Scientist: A phenylalanine stands out among the leucines and polar residues of this helical site, on a DUF484 domain-containing protein from Betaproteobacteria.

The target sequence is: MSAIDPKQAEQEELVAEWLRATPGFFERYANLLNEIRLKHPHGDRAVSLQERQMTLLRTQNQELNRRLSEMLHFGSRNDKTQQSLVAWLLRLMSANSKAEVESAVTSGLAEVFEVESAQLLSPNTAFGPWIDTPLCGSAKELAAASVDLLATQVSIDPAWQSMVAIGLPLGKSIGMAQSPAVLLLASKDESRFTADMGAFYLRQIAELTAAALDRIQAYEPSTS

The starting minibinder, 64 residues long, is: LSEGRVITNAELIEEIKELYEKFKEESKYLGGEEFEKKMEEFVKLVLEAVKRQKESFERARRRQ

Computed backbone of the complex, before any changes:
């Protein structure tokens, strides 16, 4: 694409300066304003200046409406998510026994995450790697050794098509490290828990559950 | 002021509710990473409140 001829650019600047200095020009030559055609941004059809301005305004209006819809969507989703999470959290922190924590996990989290099963597995040192790297994926993607480890504490339902197991770092809030427990969520939907999904909410849930278990000292360090 | 007074479960629950209302207002229209950052801050504050309650029981026990 070649640059504009310097002489043509100078002439265009003079015309622009004259037009700025002559505000009544288009009032006197209104027909010329209606006759000027500009290329349409998305096609080769010529359009009037008025049509181009209307297209710009429509595009801006559409973008503003899209942004407003996003804000309203986030507001509605955030309210519902927060209400469910806080109700669960209050139930969890009101618990005074292992059974009450287990009930908050199994019934409360199933509702919050809309999943087929939520279970709390007892501490085992083998669960350590799942604190930072949850076991997560469809039934086809899970390593057999990991599934076998879970099966020592829970019956794996063949109907579960995806699951996540996240380690609960026990003893952290009381300054005494212990073997981690596990929170297991399972779904009949293969796409519900994928290996590449973000685990942000699950990590928050795991930390809160671990703190609740520590608060009531649900699992004492074992001594031989 | 810190003469071994314990933080009761009722007081912990009220603190969590106050933290939630602040989080709710600050995160209402946020999405993506901004919302997640606010949620992480909220959970961190809740965990700190639980820790303070536990420490209050430990201080009260040592005073005996």

How do they meet?

Colleague: That residue is the target's F200, which meets the binder's second helix along with Y201 and L208. The first helix covers the target's V86, L89, L90 and M93. All structures and outcomes here are model predictions, untested by experiment. Each step mutates the template, the best design so far, and is compared with it.

Scientist: What does Y29I do, in the loop between the binder's helices?

Colleague: It ranks worse. The tyrosine lies against the target's M71 and G75, whereas isoleucine finds no steady partner. Binder residues S27, K28 and L30 also lose their backbone hydrogen bonds to the target's N78, so the ring may hold this turn in place. New contacts with the target's A218 and Y219 do not compensate.

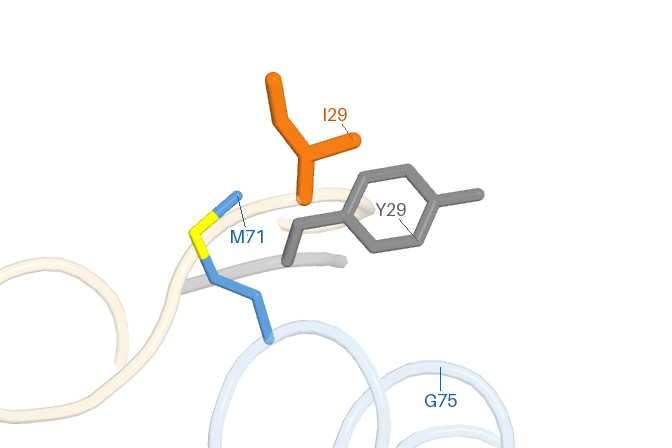
Y29I beside M71 and G75, with the old side chain gray, the new one orange and target residues blue. These views use one predicted model apiece and draw its polar contacts as dashes; the text counts only contacts that most of the models share.

Scientist: And E40K, in the second helix?

Colleague: It is predicted to improve binding and becomes the template. Glutamate and lysine both rest against the target's F200, so the contacts don't explain the gain. Lysine's longer hydrocarbon stem or positive charge may suit the aromatic ring.

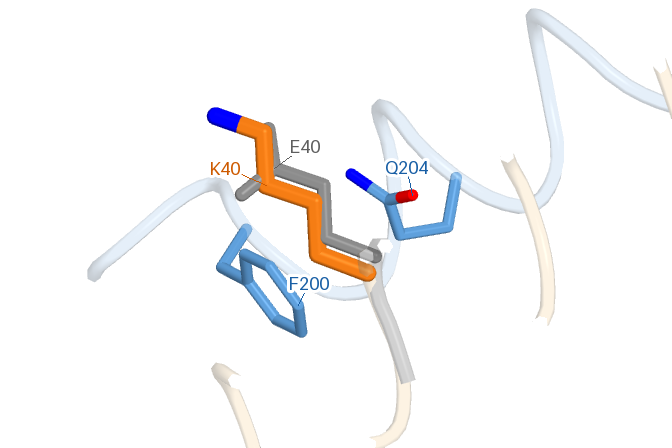
E40K with target residues F200 and Q204.

Scientist: What about K24Y, in the first helix, together with K40H?

Colleague: Computed binding goes down sharply. Y24 trades lysine's contact with the target's Q82 for packing and a hydrogen bond with D79, while H40 only grazes F200 and Q204. This step cannot separate their effects.

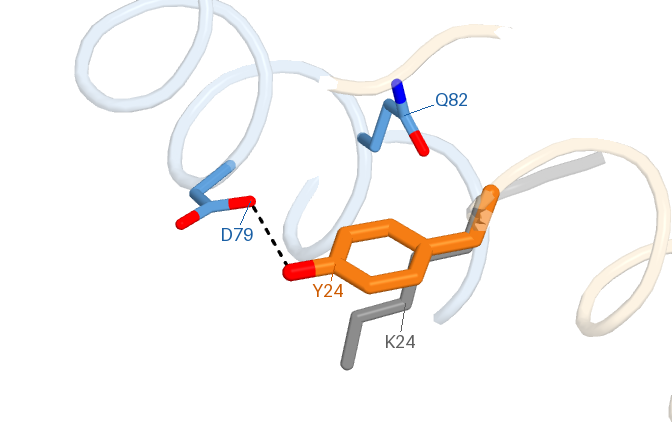
K24Y with target residues D79 and Q82.

Scientist: Then K40H alone?

Colleague: It also ranks far worse, so histidine could account for the paired result. Here it keeps the target's F200 and adds a hydrogen bond to Q204, while the binder's V50 loses touch with R215. Those contacts hardly explain so large a drop, though histidine lacks lysine's reach and dependable charge.

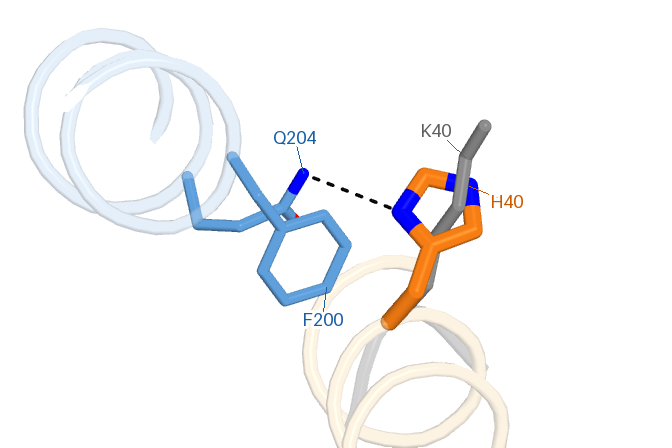
K40H with target residues F200 and Q204.

Scientist: How do F35Y and F57W fare together, both in the second helix?

Colleague: They are predicted to strengthen binding, and both enter the template. Y35 keeps phenylalanine's contacts with the target's N78 and Y201, and its hydroxyl adds a hydrogen bond to Q82. W57 offers a broader ring to the same partner, Y219. The binder's R61 gains a hydrogen bond to the backbone of A218, while K54 leaves I174. Neither mutation can take the credit alone.

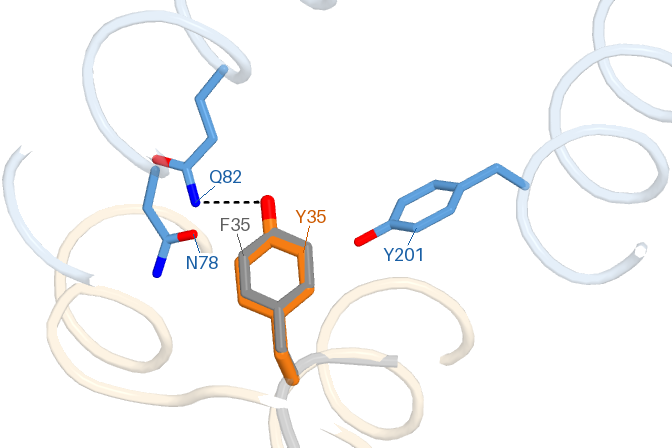
F35Y with target residues N78, Q82 and Y201.

Scientist: What happens with K40S and F42I, on that same helix?

Colleague: The pair is predicted to impair binding severely. Serine gives up the target's F200 and just brushes Q204. Isoleucine fails to keep the phenylalanine's contact with L89, which the binder's V46 loses too. Both smaller side chains probably leave hydrophobic surface uncovered, though their shares are unknown.

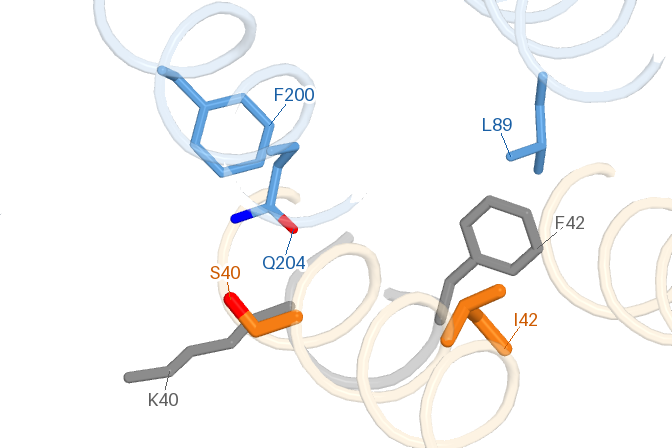
K40S and F42I with target residues L89, F200 and Q204.

Scientist: And I16A in the first helix, with V46Y in the second?

Colleague: That ranks far worse. I16 spans the target's L89, L90 and M93, but alanine reaches only M93. Y46 keeps L208 and exchanges L89 for M93. The binder shifts, gaining some contacts but losing those of I13 and the hydrogen bond from N9 to the target's N96. A cavity, added bulk or both may disturb the fit.

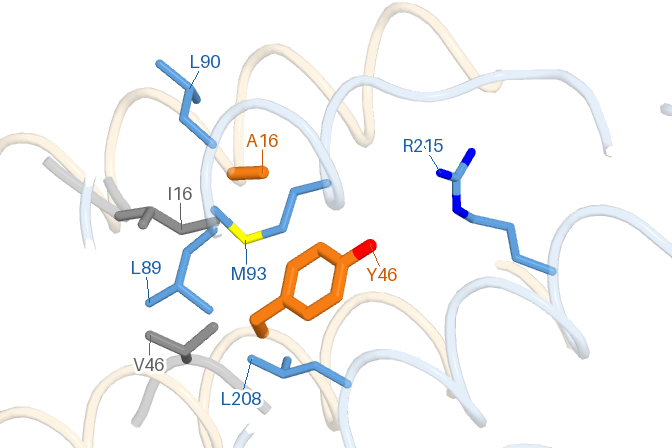
V46Y and I16A with target residues L89, L90, M93, L208 and R215.

Scientist: What does Y20L do, in the first helix?

Colleague: Computed binding stays about level, and the template keeps tyrosine. Leucine retains the target's V86 and trades Q82 for L89 and L90, while the binder's I13 and I16 lose L90. The hydrophobic contact seems to be redistributed without a net gain.

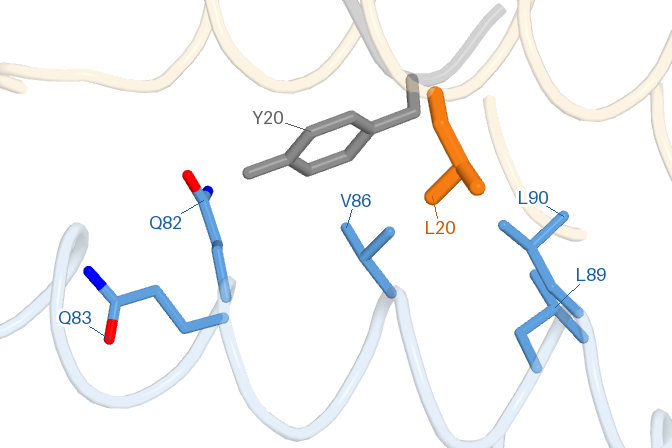
Y20L with target residues Q82, Q83, V86, L89 and L90.

Scientist: And V43P, within the second helix?

Colleague: It is predicted to weaken binding greatly. Valine sits against the target's Q204 and L208, but with proline the binder has no reliable placement. Proline lacks the backbone hydrogen a helix needs, so it probably distorts this one.

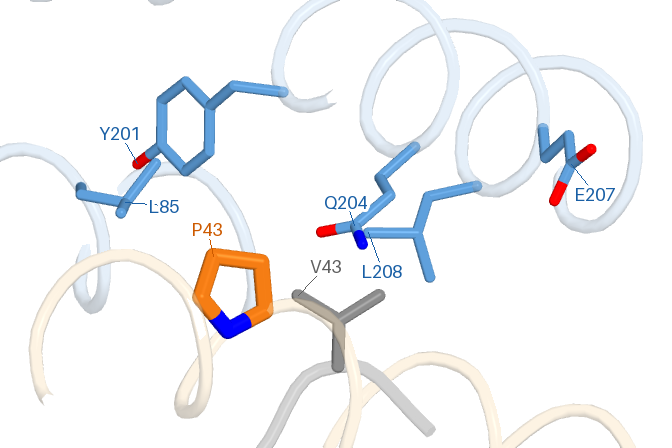
V43P with target residues L85, Y201, Q204, E207 and L208.

Scientist: What about L47W, one turn along?

Colleague: It ranks far worse. Leucine fits against the target's E207 and L208, whereas the tryptophan variant's position is too uncertain to assign contacts. The rigid double ring may be too wide to lie against that target helix.

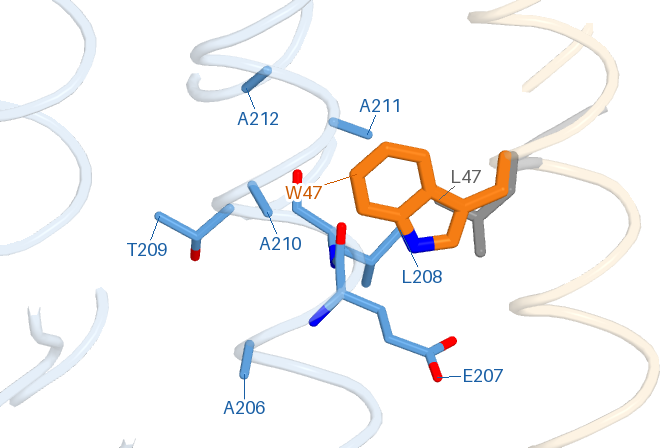
L47W laid onto the earlier design's pose, with target residues A206 through A212.

Scientist: How does Y35R come out?

Colleague: Computed binding falls steeply. Tyrosine contacts the target's N78 and Y201 and hydrogen-bonds to Q82, but with arginine no dependable arrangement emerges. Since phenylalanine also fits here, the likely requirement is an aromatic ring, which a flexible, charged chain cannot replace.

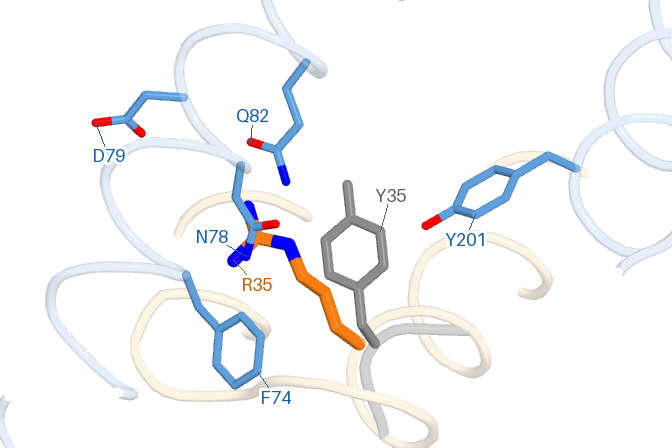
Y35R laid onto the earlier design's pose, with target residues F74, N78, D79, Q82 and Y201.

Scientist: And K24R, back in the first helix?

Colleague: It ranks better and joins the template. The lysine now only skims the target's D79 and Q82, whereas arginine forms a salt bridge with D79. Its longer reach and forked, charged tip plausibly suit that carboxylate. Farther away, the binder's K54 and E58 gain contact with R215 and A218, respectively.

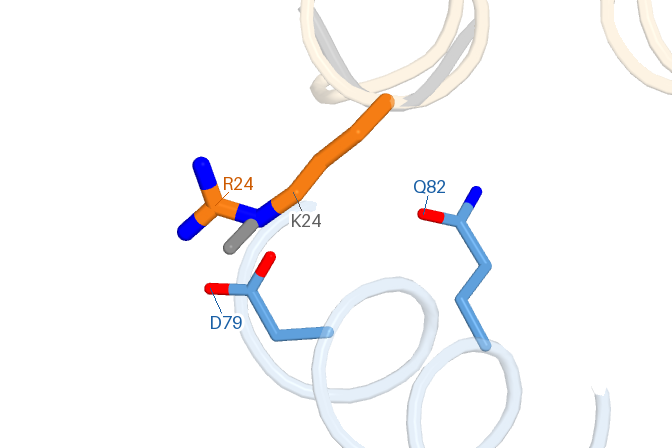
K24R with target residues D79 and Q82.

Scientist: What does V50F do, in the second helix?

Colleague: It is predicted to impair binding badly. Phenylalanine keeps valine's partners, the target's M93 and R215, and adds A211 and A212. But the binder's I16 loses L90, and the new contacts of K54 and E58 disappear. The ring may act as a wedge, lifting its neighbors away.

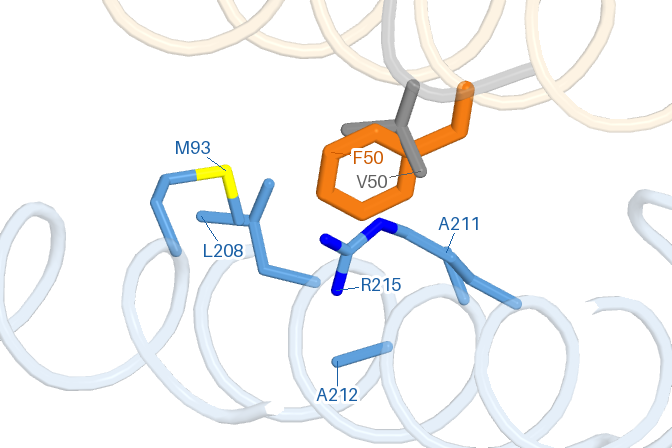
V50F with target residues M93, L208, A211, A212 and R215.

Scientist: And Y29I on the current template?

Colleague: Computed binding goes down again. Isoleucine touches the target's M71 this time but misses G75, and the binder's S27 and K28 lose their backbone hydrogen bonds to N78. The repeat supports the idea that a flat ring, lying close over glycine, steadies the loop.

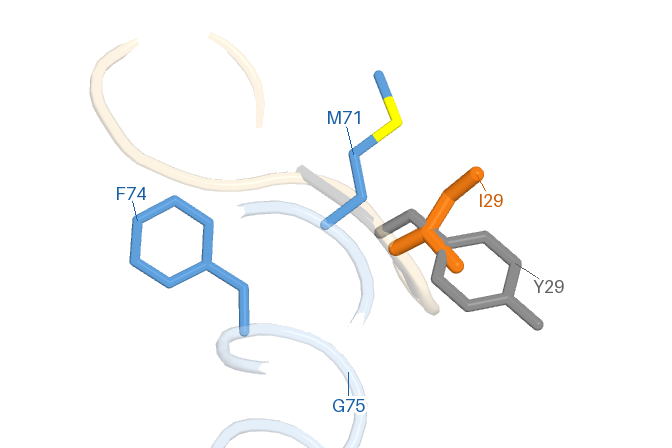
Y29I with target residues M71, F74 and G75.

Scientist: What about L47R?

Colleague: It ranks about the same, so leucine stays. Arginine forms a salt bridge with the target's E207, but gives up L208 and approaches the like-charged K172. These effects may cancel, even with a few contacts gained elsewhere. Unlike tryptophan, this slender side chain seems to find room.

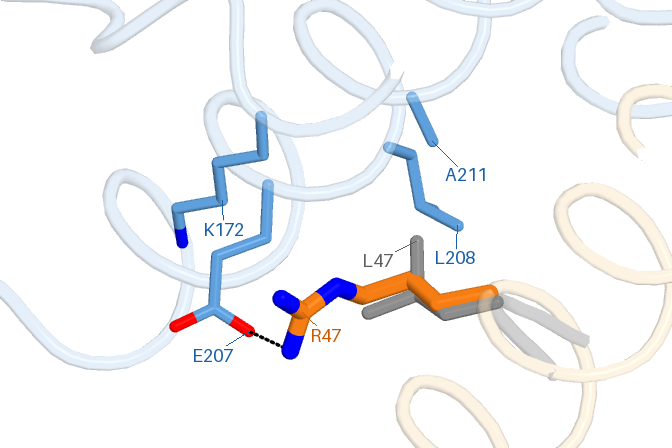
L47R with target residues K172, E207, L208 and A211.

Scientist: Which design is best overall?

Colleague: The template carrying K24R, F35Y, E40K and F57W. It ranks far better than the start, and its interface is predicted with confidence.

Its sequence is: LSEGRVITNAELIEEIKELYEKFREESKYLGGEEYEKKMKEFVKLVLEAVKRQKESWERARRRQ

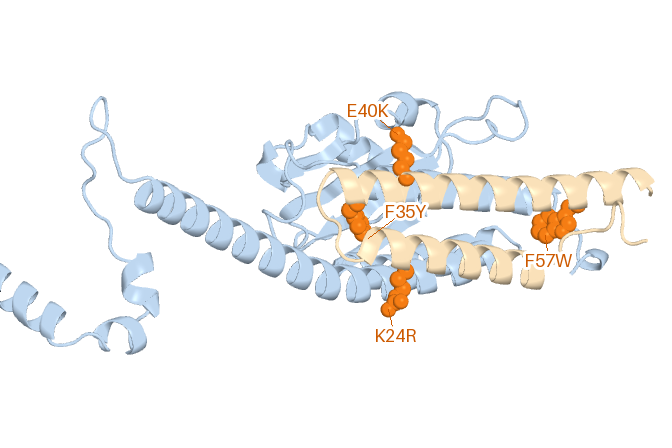
The final complex, with the target pale blue, the binder pale orange and side chains that differ from the start as orange spheres.

Scientist: So what does this target want from a binder?

Colleague: The predictions favor a close-fitting hydrophobic core, with binder residues I16, F42, V43, V46 and V50 covering the target's L89, L90, M93 and L208, though 16, 42 and 46 are only changed in pairs. Around it, they favor tyrosine at binder position 29 over M71 and G75, an aromatic ring at 35 beside N78, arginine at 24 for D79, and lysine at 40 against F200. Tryptophan at 57, by Y219, is supported only together with Y35. Position 20 accepts tyrosine or leucine, and 47 accepts leucine or arginine.

The predictions argue against large rings at 47 and 50, proline at 43, histidine at 40, and giving up the ring at 29 or 35. An added contact is no guarantee of better predicted binding, especially when it costs the fit elsewhere.